The surface we are looking at belongs to a FixJ family two-component response regulator from Burkholderiaceae. It is a patchwork of loops and stretches of helix, with small hydrophobic side chains, exposed backbone, a tryptophan near the N-terminus and a polar patch around an aspartate. The binder covering it is an antibody Fv.

Here is the target: MVWFTLVVDDDAAVRTAIAGLLNSLGWDVRLFASGSEVLRSNIISDAACLITDVRMPDVTGVELHDRIVRQGNAVPTIFITAFPTPDLRATLKKDGVVAIFEKPVDANELADCIDQILGKP

And here is the starting design: VH: QITLKESGPTLVKPTQTLTLTCTFSGFSLATLSGIVSWIRQPPGKALEWLASILPLNYKTNNPSLKSRLTVTKDTSKNQVVLTMTNMDPVDTATYYCARAGNPRYDRWVFDIWGQGTLVTVSS VL: DIQMTQSPSSLSTSVGDRVTITCRASQDIRSKLAWYQQKPGKAPKLLIYAASNLQSGVASRFSGSGSGTDFTFTISSLQPEDVATYFCQQARLVPLTFGQGTKLEIK

Here is the predicted structure of the unmutated complex.
Amino acid sequence: MVWFTLVVDDDAAVRTAIAGLLNSLGWDVRLFASGSEVLRSNIISDAACLITDVRMPDVTGVELHDRIVRQGNAVPTIFITAFPTPDLRATLKKDGVVAIFEKPVDANELADCIDQILGKP
Amino acid sequence: QITLKESGPTLVKPTQTLTLTCTFSGFSLATLSGIVSWIRQPPGKALEWLASILPLNYKTNNPSLKSRLTVTKDTSKNQVVLTMTNMDPVDTATYYCARAGNPRYDRWVFDIWGQGTLVTVSS
Amino acid sequence: DIQMTQSPSSLSTSVGDRVTITCRASQDIRSKLAWYQQKPGKAPKLLIYAASNLQSGVASRFSGSGSGTDFTFTISSLQPEDVATYFCQQARLVPLTFGQGTKLEIK
């Protein structure tokens, strides 16, 4: 089985941009428009890394991460957000959260983060 | 050649805190996506996973041991340190550190193990 | 937590015999299973990963199969150096859990 990255964002333009970057680095990518789709998908245990928006309808990125952890899925998680407040950073200071990026995401910074977590594909 | 070696006390009294150090060579926690884990084996019993630490200080612990476990790393010394509080005779075991060998396919499969260190907890 | 149950707990057989050990997971682990060999006083040695993939440097008489909840480990022709305890490990969900082991001896 090939390890892949998960990208979850309700904004299709953001999903496509991040997927393009990760594909250019040699990673397989699975895209989801919602946290609910991810939870139903049964593929989380195979993911090398989760990249998720914070604010999404129904299941937020934070709720998604918390449910994944309760399931026993130890997947490194990167949050992306348009609104990186100090309160949000405090909320996300927990095991399994590797980074928080402000939108628009800097391609070099995200690539460096992925390389540190996963190395080269 | 990648190697791991556990070091620390072999005898601990009940209620004391155990500190074990895993020293490794041939890879770096700062530049590789490898996972270093602590695993113990009570005499004659199954292995029990304790905790893992990944790059960028991602940590995950066995919930059955609650907050007794702390795992830290020092990339400058190529060391990972396990701290386990409130030791009890049931914690007597051989303690291993181990590395995940293929992070692309098998994040939780350990191809390189330290030699192990027996820690006895008794009065 | 996912419980791993091995069978048999011990086995005594002859050099050249085929050895079969089974491992059952309490819930679906897909193919996320590893097999280890452990000799007395030694650290475990990885033999099989992802249920069926032979680790580099491991003799070809060792093999694994299965998916889901039921897995099998096989030694095609037992050799004297294969005397050890063998155990499985699920690698799908934290906490990672191990089978209790199968002690293999030669008659």
């Amino acid at each position: 089985m090939v390890w892949f990255t998960l990208v979850v964002d309700d904004d299709a333009a953001v999903r496509t941009a991040i997927a393009g970057l990760l594909n250019s680095l040699g990673w397989d990518v699975r895209l989801f428009a919602s946290g609910s789709e991810v939870l139903r998908s049964n593929i989380i245990s195979d993911a090398a890394c989760l990249i998720t928006d914070v604010r999404m309808p129904d299941v937020t990125g934070v709720e998604l991460h918390d449910r994944i952890v309760r399931q026993g899925n130890a997947v490194p998680t990167i949050f992306i957000t348009a609104f990186p407040t100090p309160d949000l950073r405090a909320t996300l200071k927990k095991d399994g959260v590797v980074a928080i990026f402000e939108k628009p995401v800097d391609a070099n910074e995200l690539a460096d983060c992925i390389d540190q977590i996963l190395g080269k594909p | 050649q990648i190697t791991l070696k556990e070091s620390g006390p072999t005898l601990v009294k009940p209620t004391q805190t155990l500190t074990l150090t895993c020293t490794f060579s041939g890879f770096s926690l700062a530049t590789l996506s490898g996972i270093v884990s602590w695993i113990r084996q009570p005499p004659g019993k199954a292995l029990e996973w304790l905790a893992s630490i990944l790059p960028l200080n991602y940590k995950t612990n066995n919930p059955s041991l609650k907050s007794r476990l702390t795992v830290t790393k020092d990339t400058s010394k190529n060391q990972v340190v396990l701290t386990m509080t409130n030791m009890d005779p049931v914690d007597t075991a051989t303690y291993y550190c181990a590395r995940a060998g293929n992070p692309r396919y098998d994040r939780w499969v350990f191809d390189i193990w330290g030699q192990g260190t027996l820690v006895t907890v008794s009065s | 937590d996912i419980q791993m149950t091995q069978s048999p707990s011990s086995l005594s057989t002859s050099v050249g015999d085929r050895v079969t050990i089974t491992c059952r997971a309490s819930q679906d682990i897909r193919s996320k299973l590893a097999w280890y060999q452990q000799k007395p006083g030694k650290a475990p040695k990885l033999l099989i990963y992802a249920a069926s993939n032979l680790q580099s440097g491991v003799a070809s008489r060792f093999s694994g199969s299965g998916s889901g909840t039921d897995f099998t480990f096989t030694i095609s022709s037992l050799q004297p150096e294969d005397v050890a305890t063998y155990f499985c490990q699920q690698a799908r969900l934290v906490p990672l859990t191990f089978g209790q082991g199968t002690k293999l001896e030669i008659k």

Every structure and binding effect that follows is computed, and none is measured in a laboratory. H: and L: mark the binder's heavy and light chains, each numbered sequentially, and target residues have no prefix. Each trial modifies the best design so far, the incumbent, and is compared with it.

## Trial 1: H:Thr60Glu

The model suggests that H:Thr60Glu leaves affinity far lower than before. This CDR-H2 threonine only grazes Ala74, yet with glutamate the antibody cannot be placed reliably. Perhaps a longer, charged side chain is hard to accommodate beside a nonpolar residue.

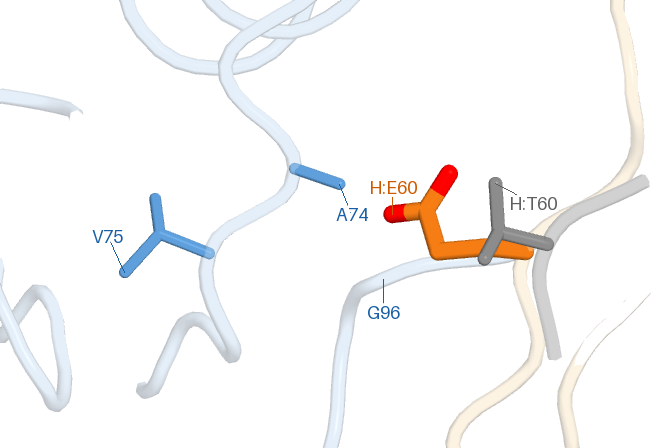
H:Thr60Glu near Ala74, Val75 and Gly96, with the old side chain gray, the new one orange and the target's residues blue. Dashes in these pictures mark polar contacts in a single prediction; a bond that most other predictions lack is treated as absent in the text.

## Trial 2: H:Arg107Gln

With H:Arg107Gln, we have a much weaker predicted binder than the incumbent. The CDR-H3 arginine lies against Trp3 and hydrogen-bonds to the backbone of Ala47 and Ala74. No dependable complex emerges with glutamine, which can donate hydrogen bonds but presumably lacks the reach or charge to do this job.

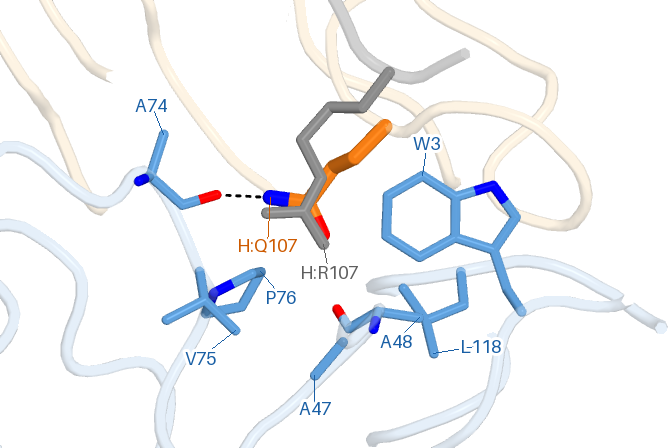
H:Arg107Gln among Trp3, Ala47, Ala48 and Ala74.

## Trial 3: H:Tyr58Arg + L:Arg92Pro

Next we evaluate H:Tyr58Arg + L:Arg92Pro, which badly hurts predicted binding. The CDR-H2 tyrosine spreads across Ala74, Val75, Pro76, Asp95 and Gly96 and hydrogen-bonds to the Val75 backbone, while the CDR-L3 arginine hydrogen-bonds to Asn42. The variant's placement is uncertain. Trading a ring for a charge could be responsible, as could constraining a loop with proline, and we cannot separate the two.

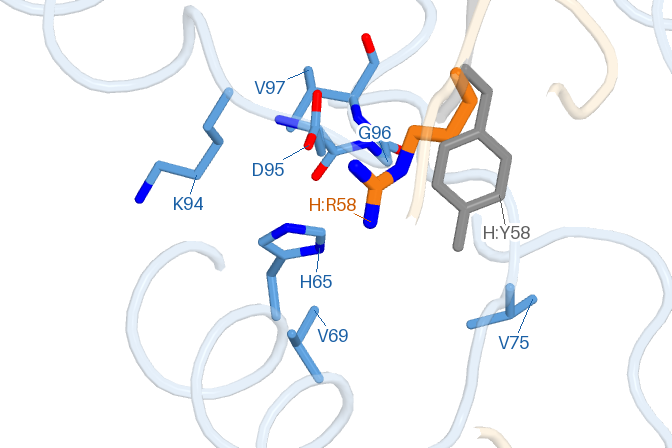
H:Tyr58Arg, overlaid on the earlier design's pose, near Val75, Lys94, Asp95 and Gly96.

## Trial 4: H:Tyr58Gly + H:Arg104Ile

With H:Tyr58Gly + H:Arg104Ile in place, the antibody is expected to bind far worse. Glycine removes that broadly packed ring, and isoleucine replaces a CDR-H3 arginine resting on Trp3 and Pro121. There is no trustworthy complex to inspect. Both trials that remove the tyrosine suggest it matters, but neither isolates it.

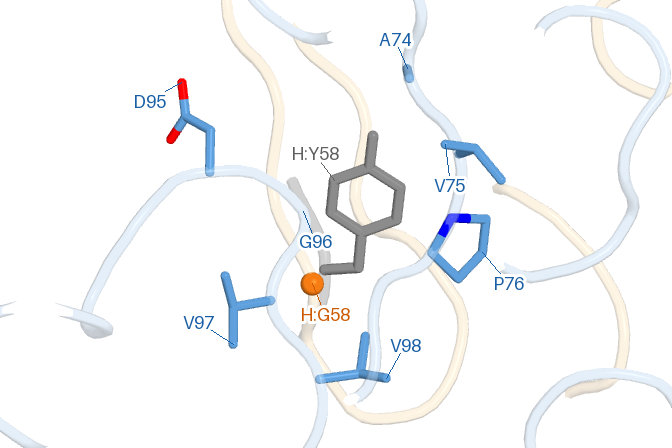
H:Tyr58Gly beside Ala74, Val75, Pro76, Asp95 and Gly96.

## Trial 5: H:Arg107Phe

Against the target, the H:Arg107Phe variant is predicted to perform far worse than the incumbent. A phenyl ring could in principle take over the packing against Trp3, but it cannot hydrogen-bond to the backbone of Ala47 or Ala74. No clear binding mode appears, so packing alone seems insufficient.

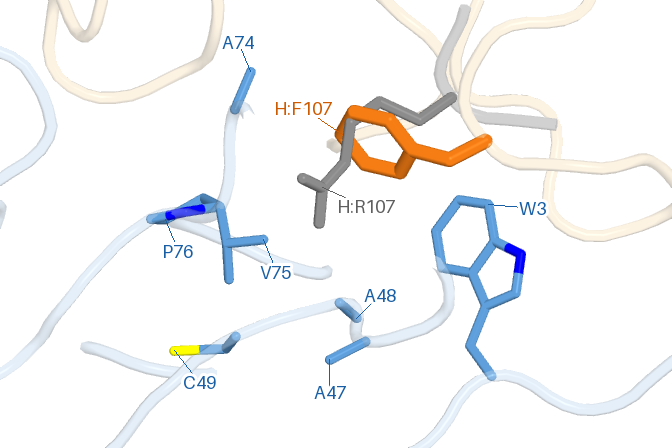
H:Arg107Phe with Trp3, Ala47, Ala48 and Ala74 around it.

## Trial 6: H:Ser33Gly + H:Pro103Asn

The model suggests that H:Ser33Gly + H:Pro103Asn raises affinity, and both substitutions are carried forward. In CDR-H1, serine makes no lasting contact, whereas glycine brushes Gln116 and Ile117. In CDR-H3, asparagine touches Trp3 more lightly than proline does, but the neighbouring H:Arg104 backbone gains hydrogen bonding to Trp3, including its backbone. L:Lys32 also gains packing against Asp46.

Both substitutions allow more backbone freedom, which may let the loops settle against the target. Neither can take the credit alone.

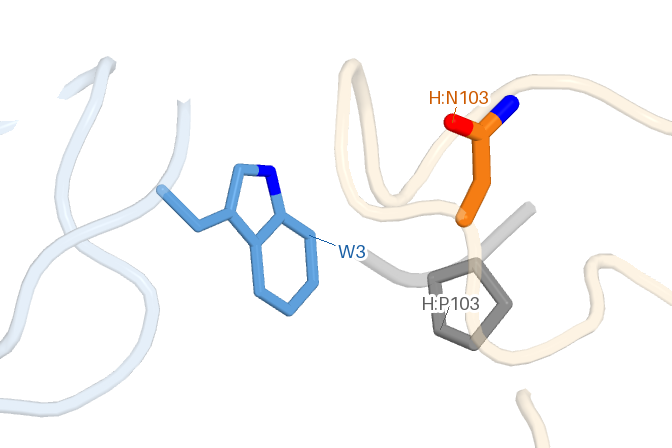
H:Pro103Asn next to Trp3.

## Trial 7: H:Tyr105Gly

H:Tyr105Gly gives a much weaker predicted binder than the new incumbent. This CDR-H3 tyrosine only skims Trp3, so its contacts do not explain why the variant lacks a well-defined position. The ring may support the loop's shape, or glycine may loosen it too much.

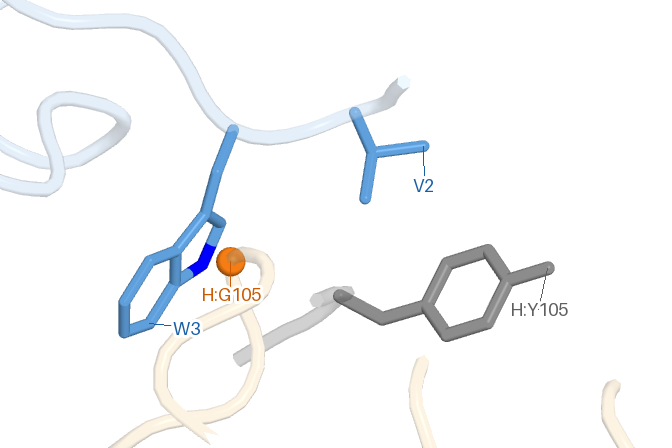
H:Tyr105Gly, superimposed on the earlier design's pose, near Val2 and Trp3.

## Trial 8: L:Leu93Ala

When we evaluate L:Leu93Ala, computed binding suffers severely. The CDR-L3 leucine rests on Gly72 and Asn73, and with alanine the model finds no convincing fit. A methyl group is probably too short to cover that stretch of loop.

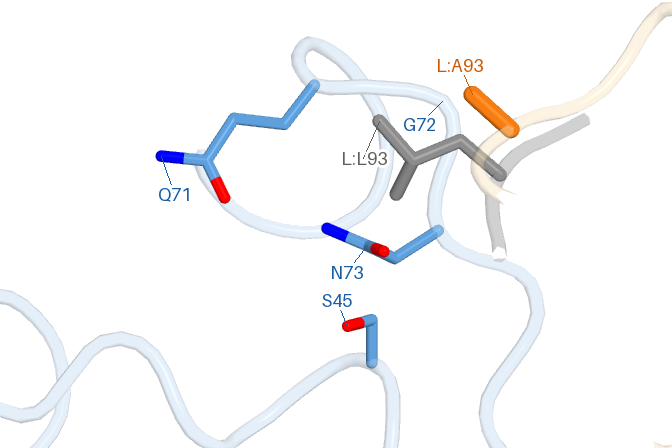
L:Leu93Ala opposite Gln71, Gly72 and Asn73.

## Trial 9: L:Val94Tyr

With L:Val94Tyr in place, expected binding is far worse. This CDR-L3 valine sits against Gly72 and Ala74, and its backbone hydrogen-bonds to that of Gly72. Tyrosine may be too bulky for so close an approach, although the variant's structure is too uncertain to show it.

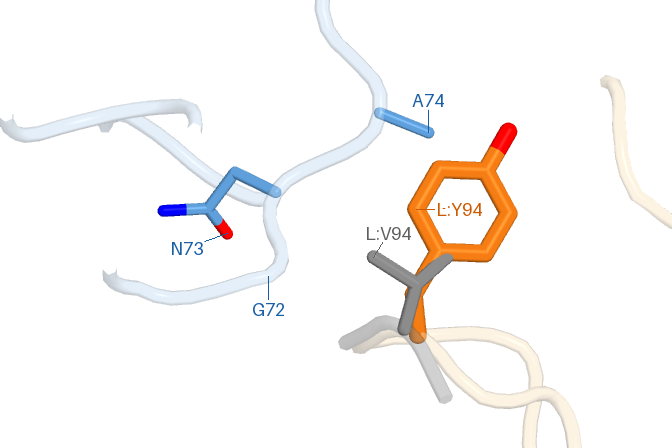
L:Val94Tyr alongside Gly72, Asn73 and Ala74.

## Trial 10: L:Arg92Gln

The L:Arg92Gln variant performs worse than the incumbent in the prediction. Arginine now hydrogen-bonds to Asn42 and Ser45 and leans on Ser45; glutamine keeps only the hydrogen bond to Ser45. Elsewhere, L:Arg30 gains a hydrogen bond to Ser45, but packing is lost between H:Arg104 and Pro121 and between L:Lys32 and Asp46. The shorter polar side chain seems to do only part of arginine's work.

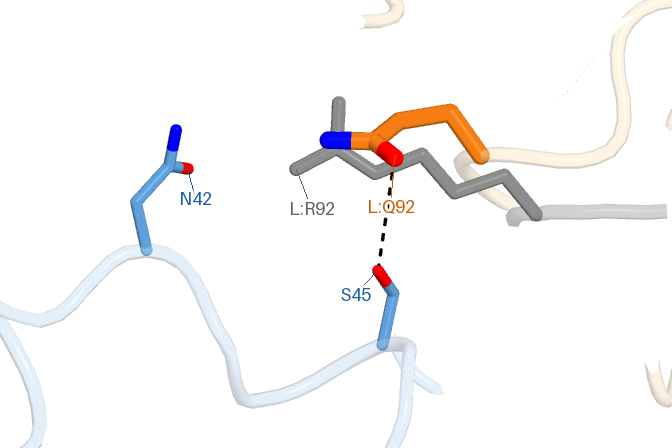
L:Arg92Gln facing Asn42 and Ser45.

## Trial 11: H:Arg107Ile

The model puts affinity far lower with H:Arg107Ile. In the incumbent, the arginine lies against Trp3 and Ala48 and hydrogen-bonds to the backbone of Ala47 and Ala48. Isoleucine, like glutamine and phenylalanine, yields no reliable complex. The likely common cause is that none combines a long stem with a charged, hydrogen-bonding tip.

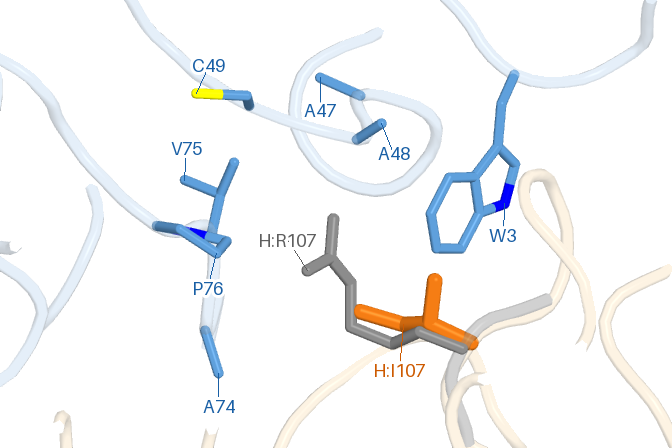
H:Arg107Ile, placed on the earlier design's pose, among Trp3, Ala47, Ala48 and Ala74.

## Trial 12: H:Trp108Phe

With H:Trp108Phe, we have a stronger predicted binder, which becomes the incumbent. At this CDR-H3 position both rings rest on Ala74, so the contacts do not explain the gain. The smaller ring may simply fit more easily.

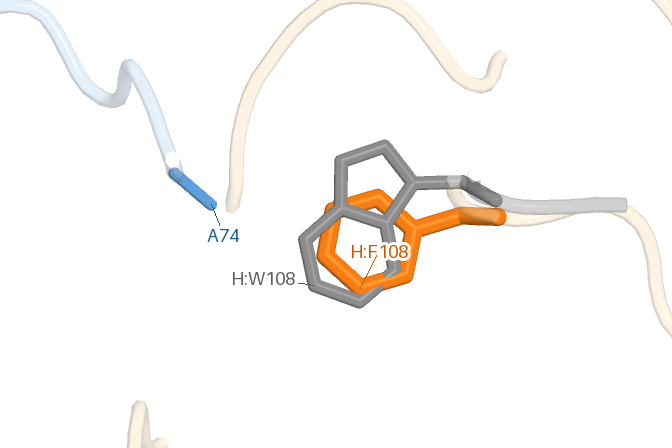
H:Trp108Phe beside Ala74.

## Trial 13: H:Leu54Asp

We now evaluate H:Leu54Asp, which greatly hurts modelled binding. The CDR-H2 leucine makes only glancing contact with Ala74, yet the aspartate variant has no dependable placement. As with H:Thr60Glu, we may be seeing the cost of bringing a carboxylate near a nonpolar patch.

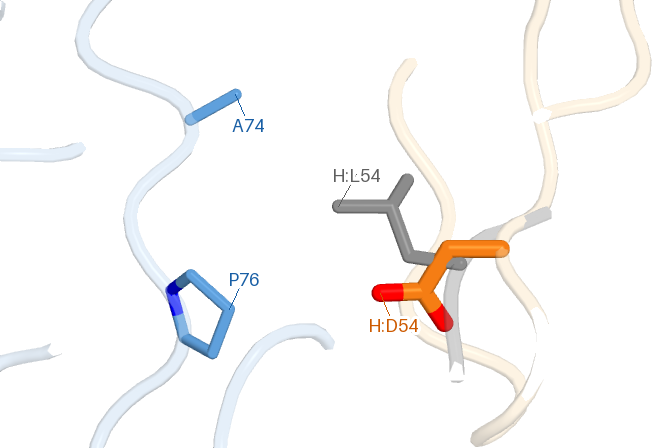
H:Leu54Asp near Ala74 and Pro76.

## Trial 14: L:Lys32Tyr

With L:Lys32Tyr in place, the antibody is expected to bind better, and the substitution is kept. The CDR-L1 lysine packs against Asp46 and forms a salt bridge with it; tyrosine retains the packing and offers a hydrogen bond instead. L:Arg30 also pairs with Asp46, which may make the lysine's charge dispensable.

The heavy chain responds too. H:Asn102 gains a hydrogen bond to the Ile117 backbone and H:Arg104 gains packing against Met1, while H:Arg107 loses a hydrogen bond to the Ala74 backbone. The benefit may therefore be spread across the interface.

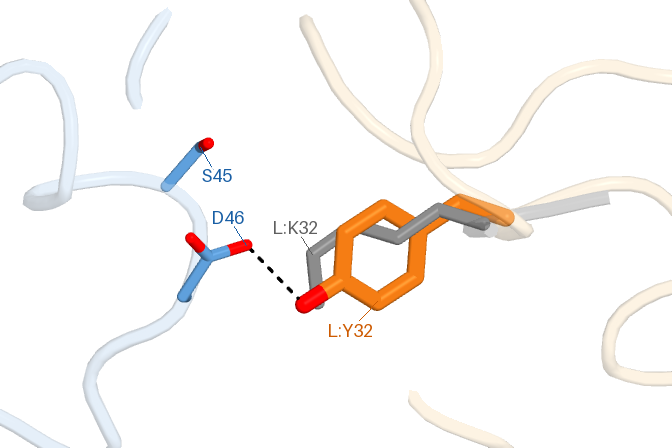
L:Lys32Tyr next to Ser45 and Asp46.

## Trial 15: L:Arg92Gly

Against the target, the L:Arg92Gly variant is predicted to perform far worse than the incumbent. Glycine keeps none of arginine's contacts with Asn42 and Ser45. H:Arg107 also loses its packing against Trp3 and its hydrogen bonds to the Ala47 and Ala48 backbone, though it regains the one to Ala74. New contacts from H:Tyr105 to Met1 and L:Arg30 to Ser45 evidently do not compensate. L:Arg92 may help position both chains.

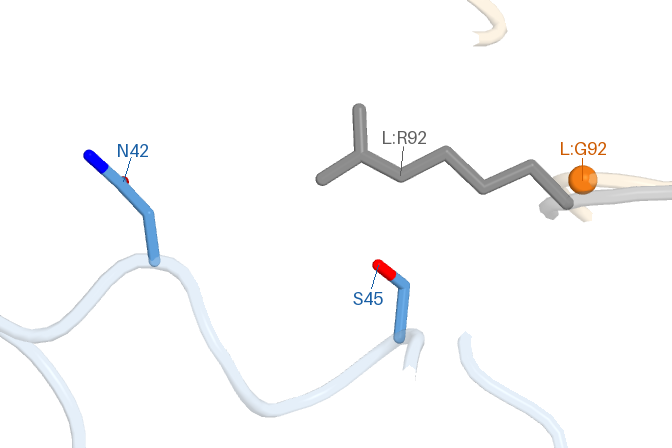
L:Arg92Gly opposite Asn42 and Ser45.

## Trial 16: H:Asn103Ile

The model suggests that H:Asn103Ile leaves affinity far lower. Asparagine only brushes Trp3 and Leu118, so contacts say little about why the variant cannot be placed with confidence. Proline and asparagine both suit turns, and the beta-branched isoleucine may distort this loop.

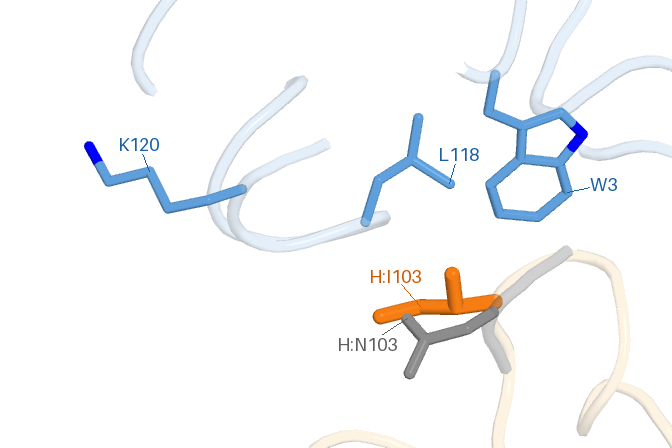
H:Asn103Ile, overlaid on the earlier design's pose, near Trp3, Leu118 and Lys120.

## What this target wants

The best design overall carries H:Ser33Gly + H:Pro103Asn + H:Trp108Phe + L:Lys32Tyr, and its predicted binding is far better than that of the starting design.

Here is its sequence: VH: QITLKESGPTLVKPTQTLTLTCTFSGFSLATLGGIVSWIRQPPGKALEWLASILPLNYKTNNPSLKSRLTVTKDTSKNQVVLTMTNMDPVDTATYYCARAGNNRYDRFVFDIWGQGTLVTVSS VL: DIQMTQSPSSLSTSVGDRVTITCRASQDIRSYLAWYQQKPGKAPKLLIYAASNLQSGVASRFSGSGSGTDFTFTISSLQPEDVATYFCQQARLVPLTFGQGTKLEIK

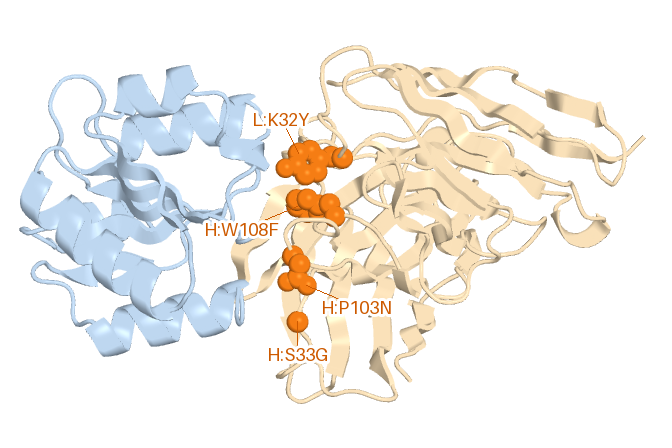
The final complex, with the target pale blue, the binder pale orange and side chains that differ from the start as orange spheres.

The predictions favor arginine at H:107, lying against Trp3 and bonding to the Ala47 and Ala48 backbone, and arginine at L:92, reaching Asn42 and Ser45. At Asp46, they favor a salt bridge from L:Arg30 alongside a hydrogen-bonding tyrosine at L:32.

Along the loop from Gly72 to Pro76, they favor hydrophobic side chains of matched size: leucine at L:93, compact valine at L:94 and phenylalanine over tryptophan at H:108. H:Tyr58 covers much of this patch, though it is never changed alone. The modelled interface also draws on H:Pro55 and H:Leu56 around Ile117, and on H:Arg104 at the target's N-terminus. Glycine at H:33 and asparagine at H:103 are favored as a pair.

Finally, the predictions advise against acidic residues at H:54 and H:60, replacing the arginines at H:107 and L:92, shrinking L:93 or enlarging L:94. They also disfavor glycine at H:105 and isoleucine at H:103, so a residue that hardly meets the target is not necessarily free to change.